Fitting a nanobody to a HypC-family chaperone

A surface that mixes exposed hydrocarbon with polar groups poses a chemical problem: a binder must cover the greasy side chains while compensating any polar atoms it takes away from water. The site considered here, on an archaeal hydrogenase formation chaperone of the HypC/HybG/HupF family, is such a surface, built from strands and loops. All structures and outcomes below are computed predictions, and real binding may differ.

The target sequence is: MCLAYPGKVVELKNKGAVALVDYGNQQREASNVLMHAKPGQWVLVQQKVIVQTLSKKEALESLDAWSEAAKEETKES

The starting nanobody, 115 residues long, is: QVQLVESGGGLVQAGGSLRLSCAASGFTSPINVMAWYRQAPGKEREWVAAILVVGGLTKYADSVKGRFTISRDNAKNTVYLQMNSLKPEDTAVYYCYVYSDREYWGQGTQVTVSA

The predicted pose of the binder on its target:
């Protein structure tokens, strides 16, 4: 299954239409008009659009999966 | 240059229908999501509906579910809002929203629903 890297919403802009999403090493804007995520929520972003919200448990499981993939080294993303 | 051109607004009696269009042109980055917002006099702008370009997932505000349908034409980069069973409470300026490299907003089209 192809998984997007989870990020955490840290700020909402333009009355919630745009979210600033933190990935740990960088922050990027994404459209929030589909899911209406709130600050503190974990999300998946595809093509600059928030397409799913995650529970903390789901986010941690996803981060663990990405960590395991990074140990396999050099896979073309 | 980027343009969003809204059309289809007007005056209609309660129970009637209107179809709004928003034609997007001049984009050099892919359009990823399109949406409609509205703002009634004296109220805050509110989200109405959105459509994800890839896959076509749609979402609606509770107040319009079952009455409004968002759709798009891939060939024309145009999003539509079919509004059926209109109520006076739907009276507002309707704004087109597009997200590609960043957010873009249309100038709005007036919809007025008379009792």
């Amino acid at each position: 299954m192809c998984l997007a890297y989870p990020g955490k919403v840290v700020e909402l802009k333009n009355k919630g239409a745009v979210a600033l999403v933190d990935y740990g090493n960088q922050q990027r804007e994404a459209s929030n008009v589909l899911m209406h995520a709130k600050p503190g929520q974990w999300v998946l972003v595809q093509q600059k659009v928030i397409v799913q919200t995650l529970s903390k448990k789901e986010a941690l499981e996803s981060l663990d999966a990405w960590s395991e993939a990074a140990k396999e080294e050099t896979k073309e993303s | 240059q980027v343009q969003l051109v809204e059309s289809g607004g007007g005056l209609v009696q309660a129970g009637g229908s209107l179809r709004l269009s928003c034609a997007a042109s001049g984009f050099t980055s892919p359009i990823n999501v399109m949406a409609w917002y509205r703002q009634a006099p004296g109220k805050e702008r509110e989200w109405v509906a959105a459509i994800l370009v890839v896959g076509g997932l749609t979402k609606y505000a509770d107040s319009v579910k079952g009455r409004f349908t968002i759709s798009r034409d891939n060939a024309k980069n145009t999003v539509y809002l079919q509004m059926n069973s209109l109520k006076p409470e739907d009276t507002a300026v309707y704004y087109c929203y597009v997200y590609s490299d960043r957010e873009y907003w249309g100038q709005g089209t007036q919809v007025t629903v008379s009792a």

Numbering runs sequentially along each chain, without an antibody scheme. Both chains have a Val33 and an Asn32, so ownership matters.

In the starting model, the target's Val33, Leu34, Val49 and Val51 meet nonpolar side chains from the nanobody's CDR1, CDR2 and framework, while CDR3 lies across the target's Asn14, Ala17, Val18, Ala30, Ser31 and Lys48. Every replacement is made in the nanobody. Each variant is compared with the parent sequence, the best design up to that point, and its replacements are kept only if it is superior.

The first variant combines L52M, Y97F and Y99G, and the modelled interface deteriorates. In the parent, Leu52 covers the target's Leu34, Val49 and Val51, Tyr97 hydrogen-bonds to Ser31 and the Ala17 backbone, and Tyr99 rests on Ala30, Ser31 and Lys48. The variant cannot be placed reliably, so its contacts are unknown. Removing the whole ring at 99 is one plausible cause.

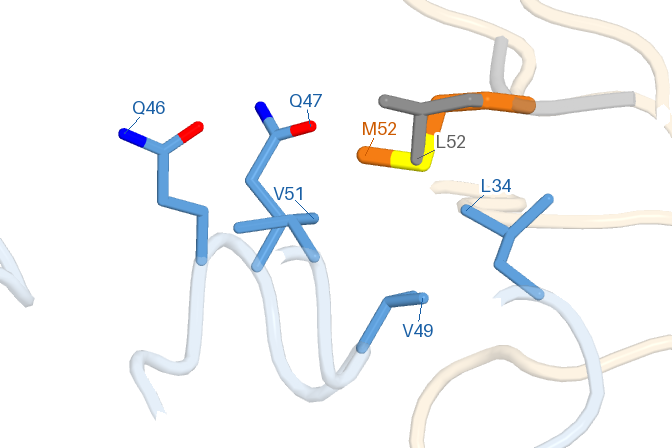
L52M near target Leu34, Val49 and Val51, with the old side chain gray, the new one orange and target residues blue. Throughout, dashed lines are the polar contacts of just the one model drawn; a bond that most other predictions lack is treated as absent in the text.

Pairing N32S with L52Y also gives a poorer predicted binder. Asn32 in CDR1 normally lies against the target's Gln47 and hydrogen-bonds to its backbone. Serine is shorter, and tyrosine brings bulk and a hydroxyl to the nonpolar patch under Leu52. Either could matter, but no dependable arrangement emerges to separate them.

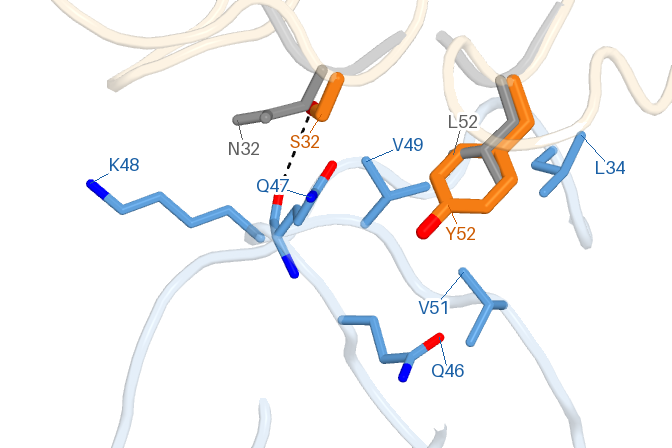
L52Y and N32S near target Leu34, Gln47, Val49 and Val51.

V33R with D101S brings a large predicted loss. The nanobody's Val33 nestles against the target's Val33 and Val49, whereas Asp101 only grazes Lys48. The variant's position is uncertain, but a long, charged arginine among valines is the likelier culprit.

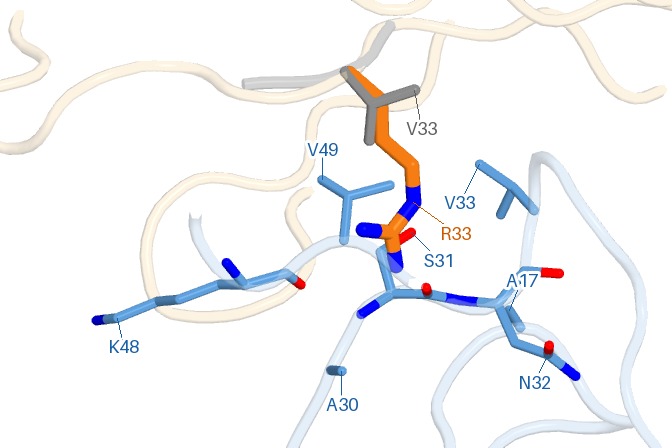
V33R, overlaid on the parent's pose, near target Ser31, Val33 and Val49.

With V54L, Y97T and E103M, the modelled interface improves greatly. Position 54 in CDR2 just brushes the target's Gln47, before and after. Thr97 gives up the tyrosine's hydrogen bonds and its contact with target Val33. Met103 trades the glutamate's hydrogen bond to Asn14 for nonpolar contact with Ala17, still touching Val18, and framework Arg45 also loses its bond to Asn14.

Hydrogen bonds are thus lost while the prediction improves. Perhaps the bulky tyrosine crowds the site, or the polar groups do not repay the cost of shedding water, but no replacement is isolated. All three enter the parent sequence.

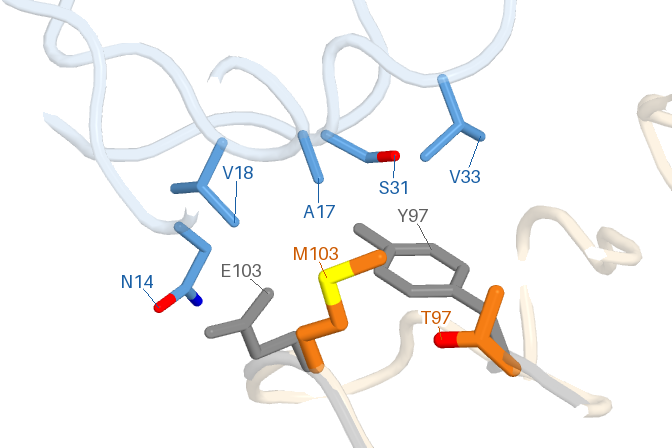
E103M and Y97T near target Asn14, Ala17, Val18, Ser31 and Val33.

Adding T58K and M103D yields a predicted gain. Neither threonine nor lysine at 58 engages the target consistently. Asp103 restores a hydrogen bond to the target's Asn14 and stays against Val18, while framework Trp105 now meets Ala17. A short carboxylate may suit this polar edge while leaving room for the tryptophan, though Lys58 could contribute indirectly. Both replacements are carried forward.

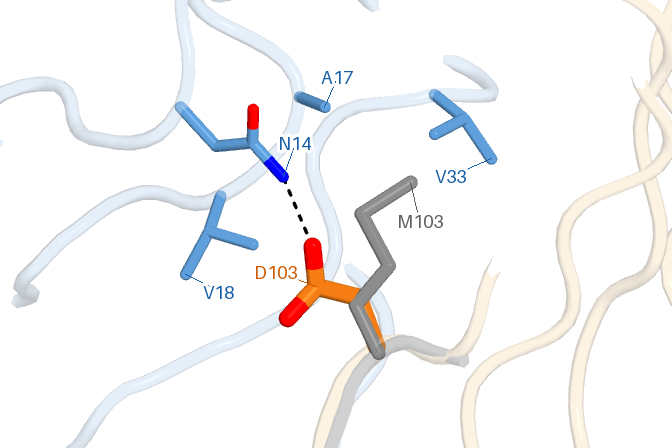
M103D near target Asn14, Ala17 and Val18.

Against this new parent, Y99L with S100Q is far inferior by the score, and the model finds no trustworthy placement. Ser100 only skims the target's Lys48, so suspicion falls on position 99. Leucine is hydrophobic, but lacks the flat ring that spans Ala30, Ser31 and Lys48.

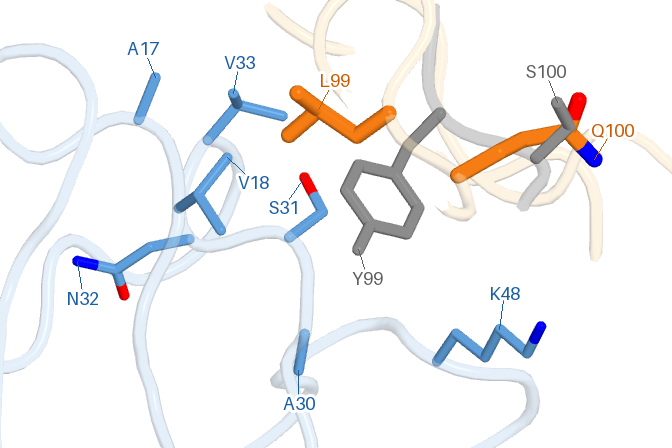
Y99L and S100Q, overlaid on the parent's pose, near target Ala30, Ser31 and Lys48.

V33T and L57I make the modelled interface deteriorate sharply. Thr33 keeps the contacts with the target's Val33 and Val49 and adds a hydrogen bond to Ser31, while position 57 remains marginal to Leu34. However, the nanobody's Ala50 loses Leu34 and its Leu52 loses Val51. The new hydroxyl may pull the nonpolar surfaces out of register.

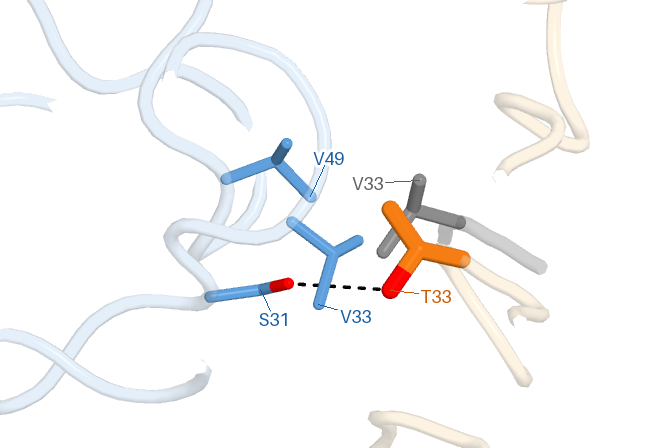
V33T near target Ser31, Val33 and Val49.

The combination of V33G, K59A and D101E is a much poorer predicted binder, with no well-defined docking. Glycine removes the side chain that meets the target's Val33 and Val49, and alanine removes most of Lys59, which in the parent lies along Leu34 and Met35. Both plausibly leave gaps; position 101 has little contact to lose.

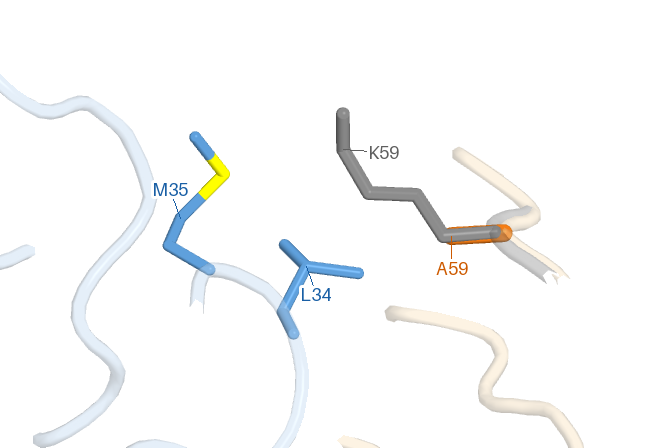
K59A, overlaid on the parent's pose, near target Leu34 and Met35.

L52F, L57T and S100F together give a predicted loss. Phe52 reaches the same target residues as leucine, Leu34, Val49 and Val51, and positions 57 and 100 stay peripheral. Yet the nanobody's Asn32 loses its hydrogen bond to the Gln47 backbone, suggesting that the larger ring may displace neighbouring CDR1.

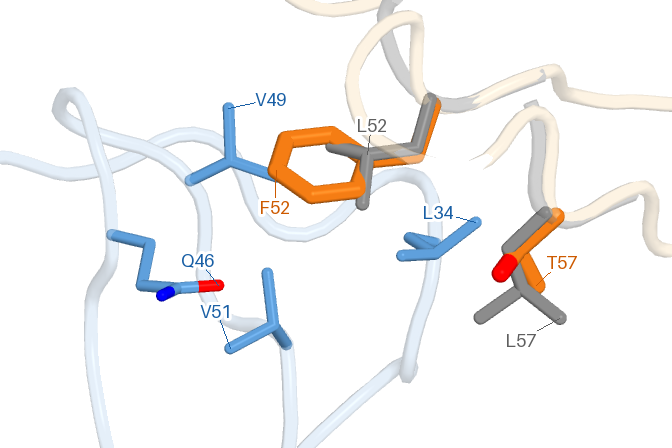
L52F and L57T near target Leu34, Val49 and Val51.

L54S with L57F leaves the modelled interface about as good as before. Ser54, like leucine, hardly meets the target's Gln47. Phe57 makes fuller contact with Leu34, and the nanobody's Lys59 gains a hydrogen bond to that residue's backbone. The added contacts bring no net benefit, and the parent stays.

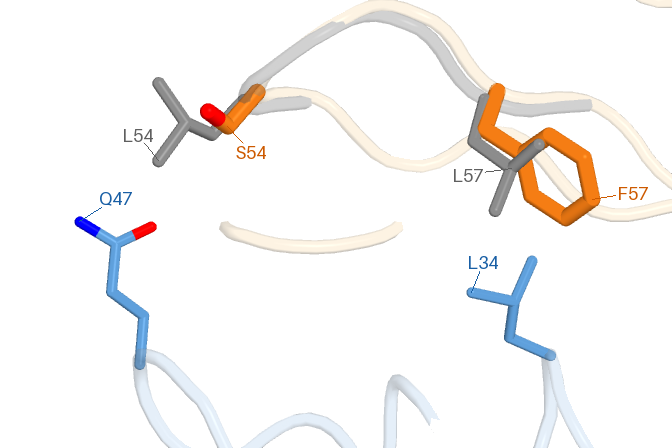
L57F and L54S near target Leu34 and Gln47.

For N32L with L52W, the predicted loss is large and the binding geometry unresolved. A leucine side chain cannot reproduce Asn32's hydrogen bond to the target's Gln47 backbone, and tryptophan may be too large for the space over Leu34, Val49 and Val51.

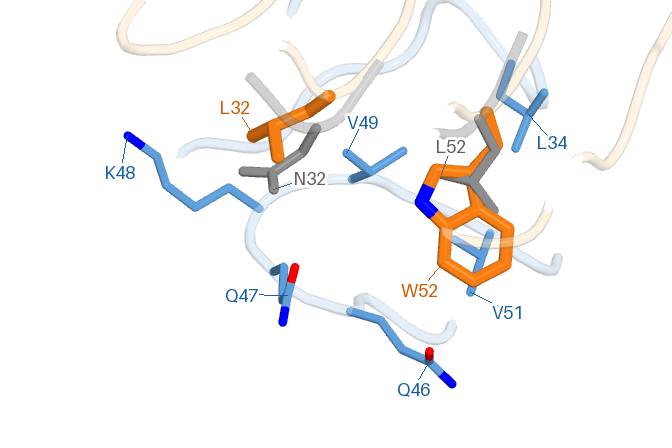
L52W and N32L near target Leu34, Gln47, Val49 and Val51.

The variant carrying L54G and S100R is inferior by the score. Gly54 loses a faint contact with the target's Gln47, and Arg100, like serine, only grazes Lys48. These contacts explain little, although added loop flexibility or repulsion from the lysine is conceivable.

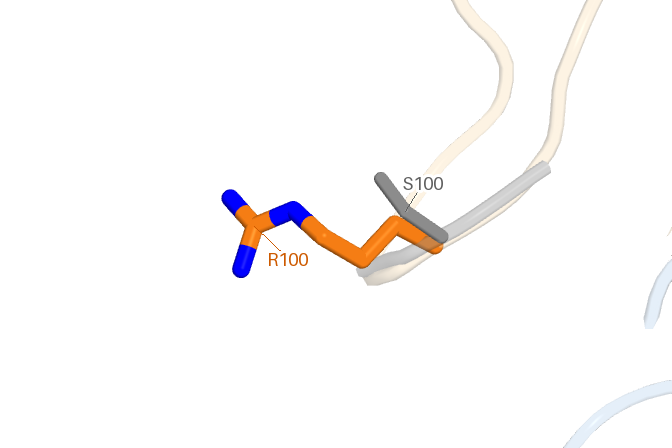
S100R, with no target residue close enough to be drawn.

With L52M, S100V and D103N, the modelled interface deteriorates markedly, and the nanobody cannot be positioned with confidence. Methionine is more flexible than the leucine over the target's Leu34, Val49 and Val51, and asparagine removes the charge beside Asn14. Position 100 has little contact in the parent. Even conservative replacements can be costly in combination.

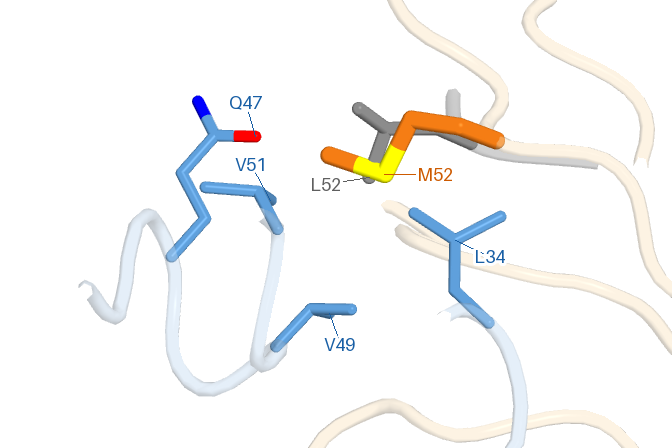
L52M near target Leu34, Val49 and Val51.

N32S, K59R and Y99F produce a poorer predicted binder. Ser32 preserves the hydrogen bond to the target's Gln47 backbone. Arg59 keeps Leu34 and Met35 and adds a bond to the Leu34 backbone, while Phe99 keeps the tyrosine's partners and reaches Val18. With so much retained, the contacts do not account for the loss.

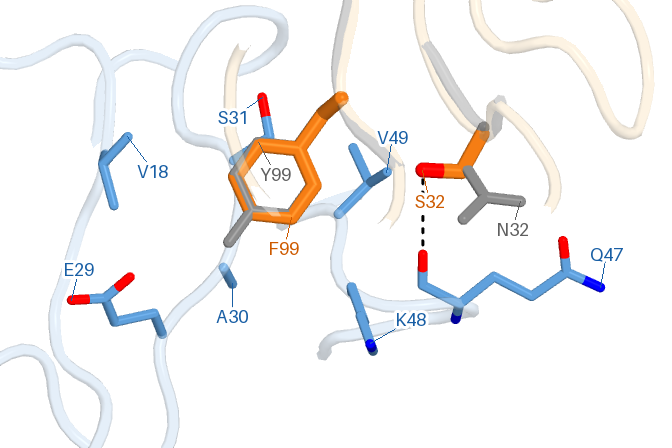
Y99F and N32S near target Val18, Ala30, Ser31, Gln47 and Lys48.

Combining N32H with Y99W causes a steep predicted loss. His32 still touches the target's Gln47 but no longer bonds to its backbone. Trp99 extends the tyrosine's footprint to Val18 and Glu29 and hydrogen-bonds to the Lys48 backbone. The missing bond at 32 may outweigh these additions, or the larger ring may itself fit badly.

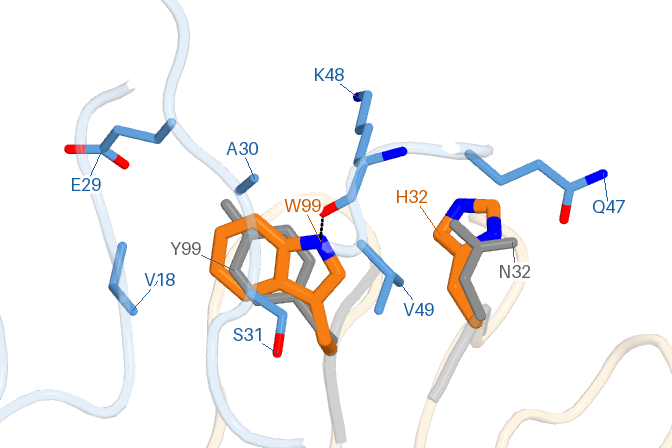
Y99W and N32H near target Val18, Glu29, Ala30, Gln47 and Lys48.

K59M with D103H is far inferior by the score. Met59 holds the target's Leu34 but loses Met35. His103 abandons Asn14 and Val18 for Ala17, Ser31 and Val33, hydrogen-bonding to the serine. Meanwhile the nanobody's Tyr99 loses Ala30 and its Trp105 loses Ala17, so the histidine may be intruding on its neighbours.

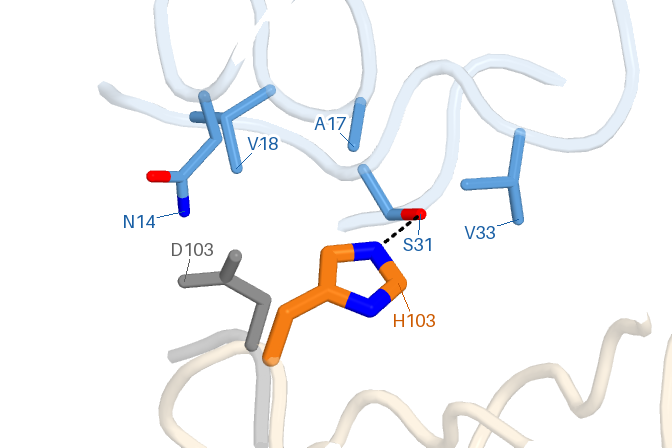
D103H near target Asn14, Ala17, Val18, Ser31 and Val33.

L57F, K59Y and Y99D give a much poorer predicted binder, without a credible docked structure. Phe57 has already appeared in a variant that matched the parent, which points toward the other replacements. Tyr59 puts a rigid ring where lysine lies along the target's Leu34 and Met35, and Asp99 substitutes a small charge for the ring over Ala30, Ser31 and Lys48.

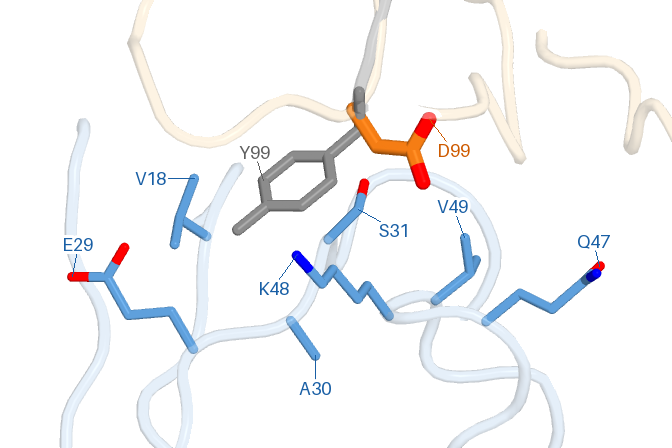
Y99D, overlaid on the parent's pose, near target Glu29, Ala30, Ser31 and Lys48.

With V33A and L52S, the modelled interface deteriorates. Ala33 keeps the target's Val49 but loses its Val33, and Ser52 retains only a trace of contact with Leu34, leaving Val49 and Val51. The nanobody's Leu54 settles against Gln47, apparently too little to offset the lost hydrophobic cover.

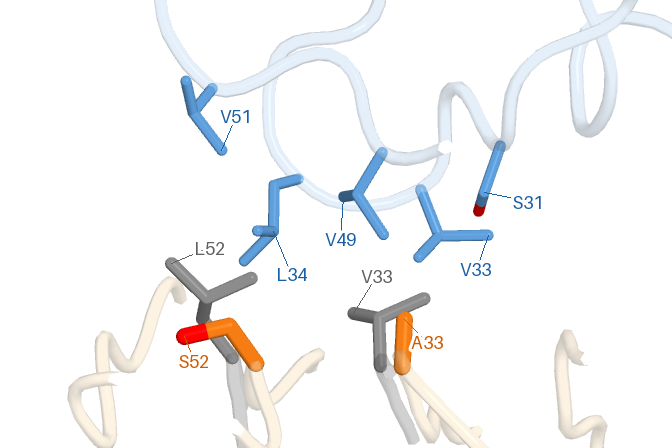
V33A and L52S near target Val33, Leu34, Val49 and Val51.

Pairing L52F with Y99W brings a large predicted loss. Phe52 adds the target's Gln46 to the leucine's partners, and Trp99 again adds Val18, Glu29 and a hydrogen bond to the Lys48 backbone. Each ring has now appeared in two losing variants, though never alone, suggesting that their extra reach comes at the expense of fit.

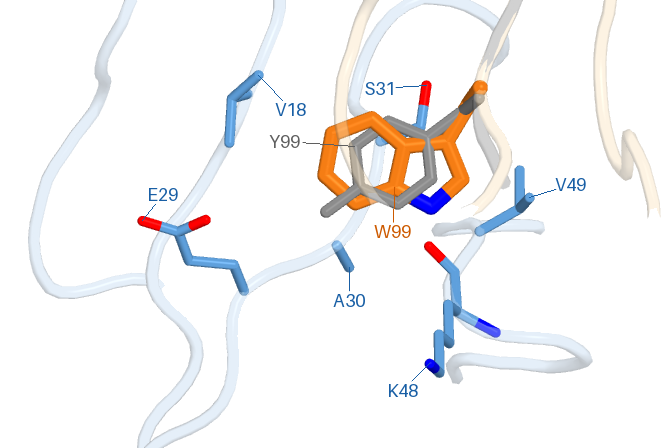
Y99W near target Val18, Glu29, Ala30, Ser31 and Lys48.

The best design overall comes from the fifth variant and differs from the start by V54L, T58K, Y97T and E103D. It is a far better predicted binder, with a confidently modelled interface.

Its sequence is: QVQLVESGGGLVQAGGSLRLSCAASGFTSPINVMAWYRQAPGKEREWVAAILVLGGLKKYADSVKGRFTISRDNAKNTVYLQMNSLKPEDTAVYYCTVYSDRDYWGQGTQVTVSA

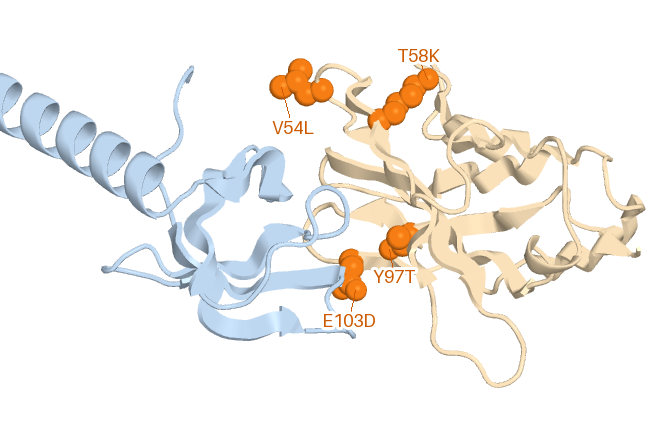
The whole final complex, with the target pale blue, the nanobody pale orange and side chains that differ from the start as orange spheres.

The predictions favor close, moderately sized hydrophobic cover for the target's Val33, Leu34, Val49 and Val51. The nanobody's Val33 and Leu52 provide it, supported by Ala35, Tyr37 and Ala50, with Lys59 lying along target Leu34 and Met35. Around this core, they favor Tyr99 over Ala30, Ser31 and Lys48, a small threonine at 97, and Trp105 against Ala17. Polar anchors complete the interface: Asn32 bonds to the target's Gln47 backbone, Trp47 to its Val33 backbone, Asp103 to Asn14, and Arg45 to the Asn14 backbone.

Because replacements come in groups, individual preferences remain inferences. Positions 54 and 57 appear more forgiving. The predictions argue against charge, polarity or shrinkage at 33, rings or a small polar residue at 52, removing or enlarging the ring at 99, and histidine at 103. On this target, they favor preserving the fit of the core over accumulating contacts and hydrogen bonds.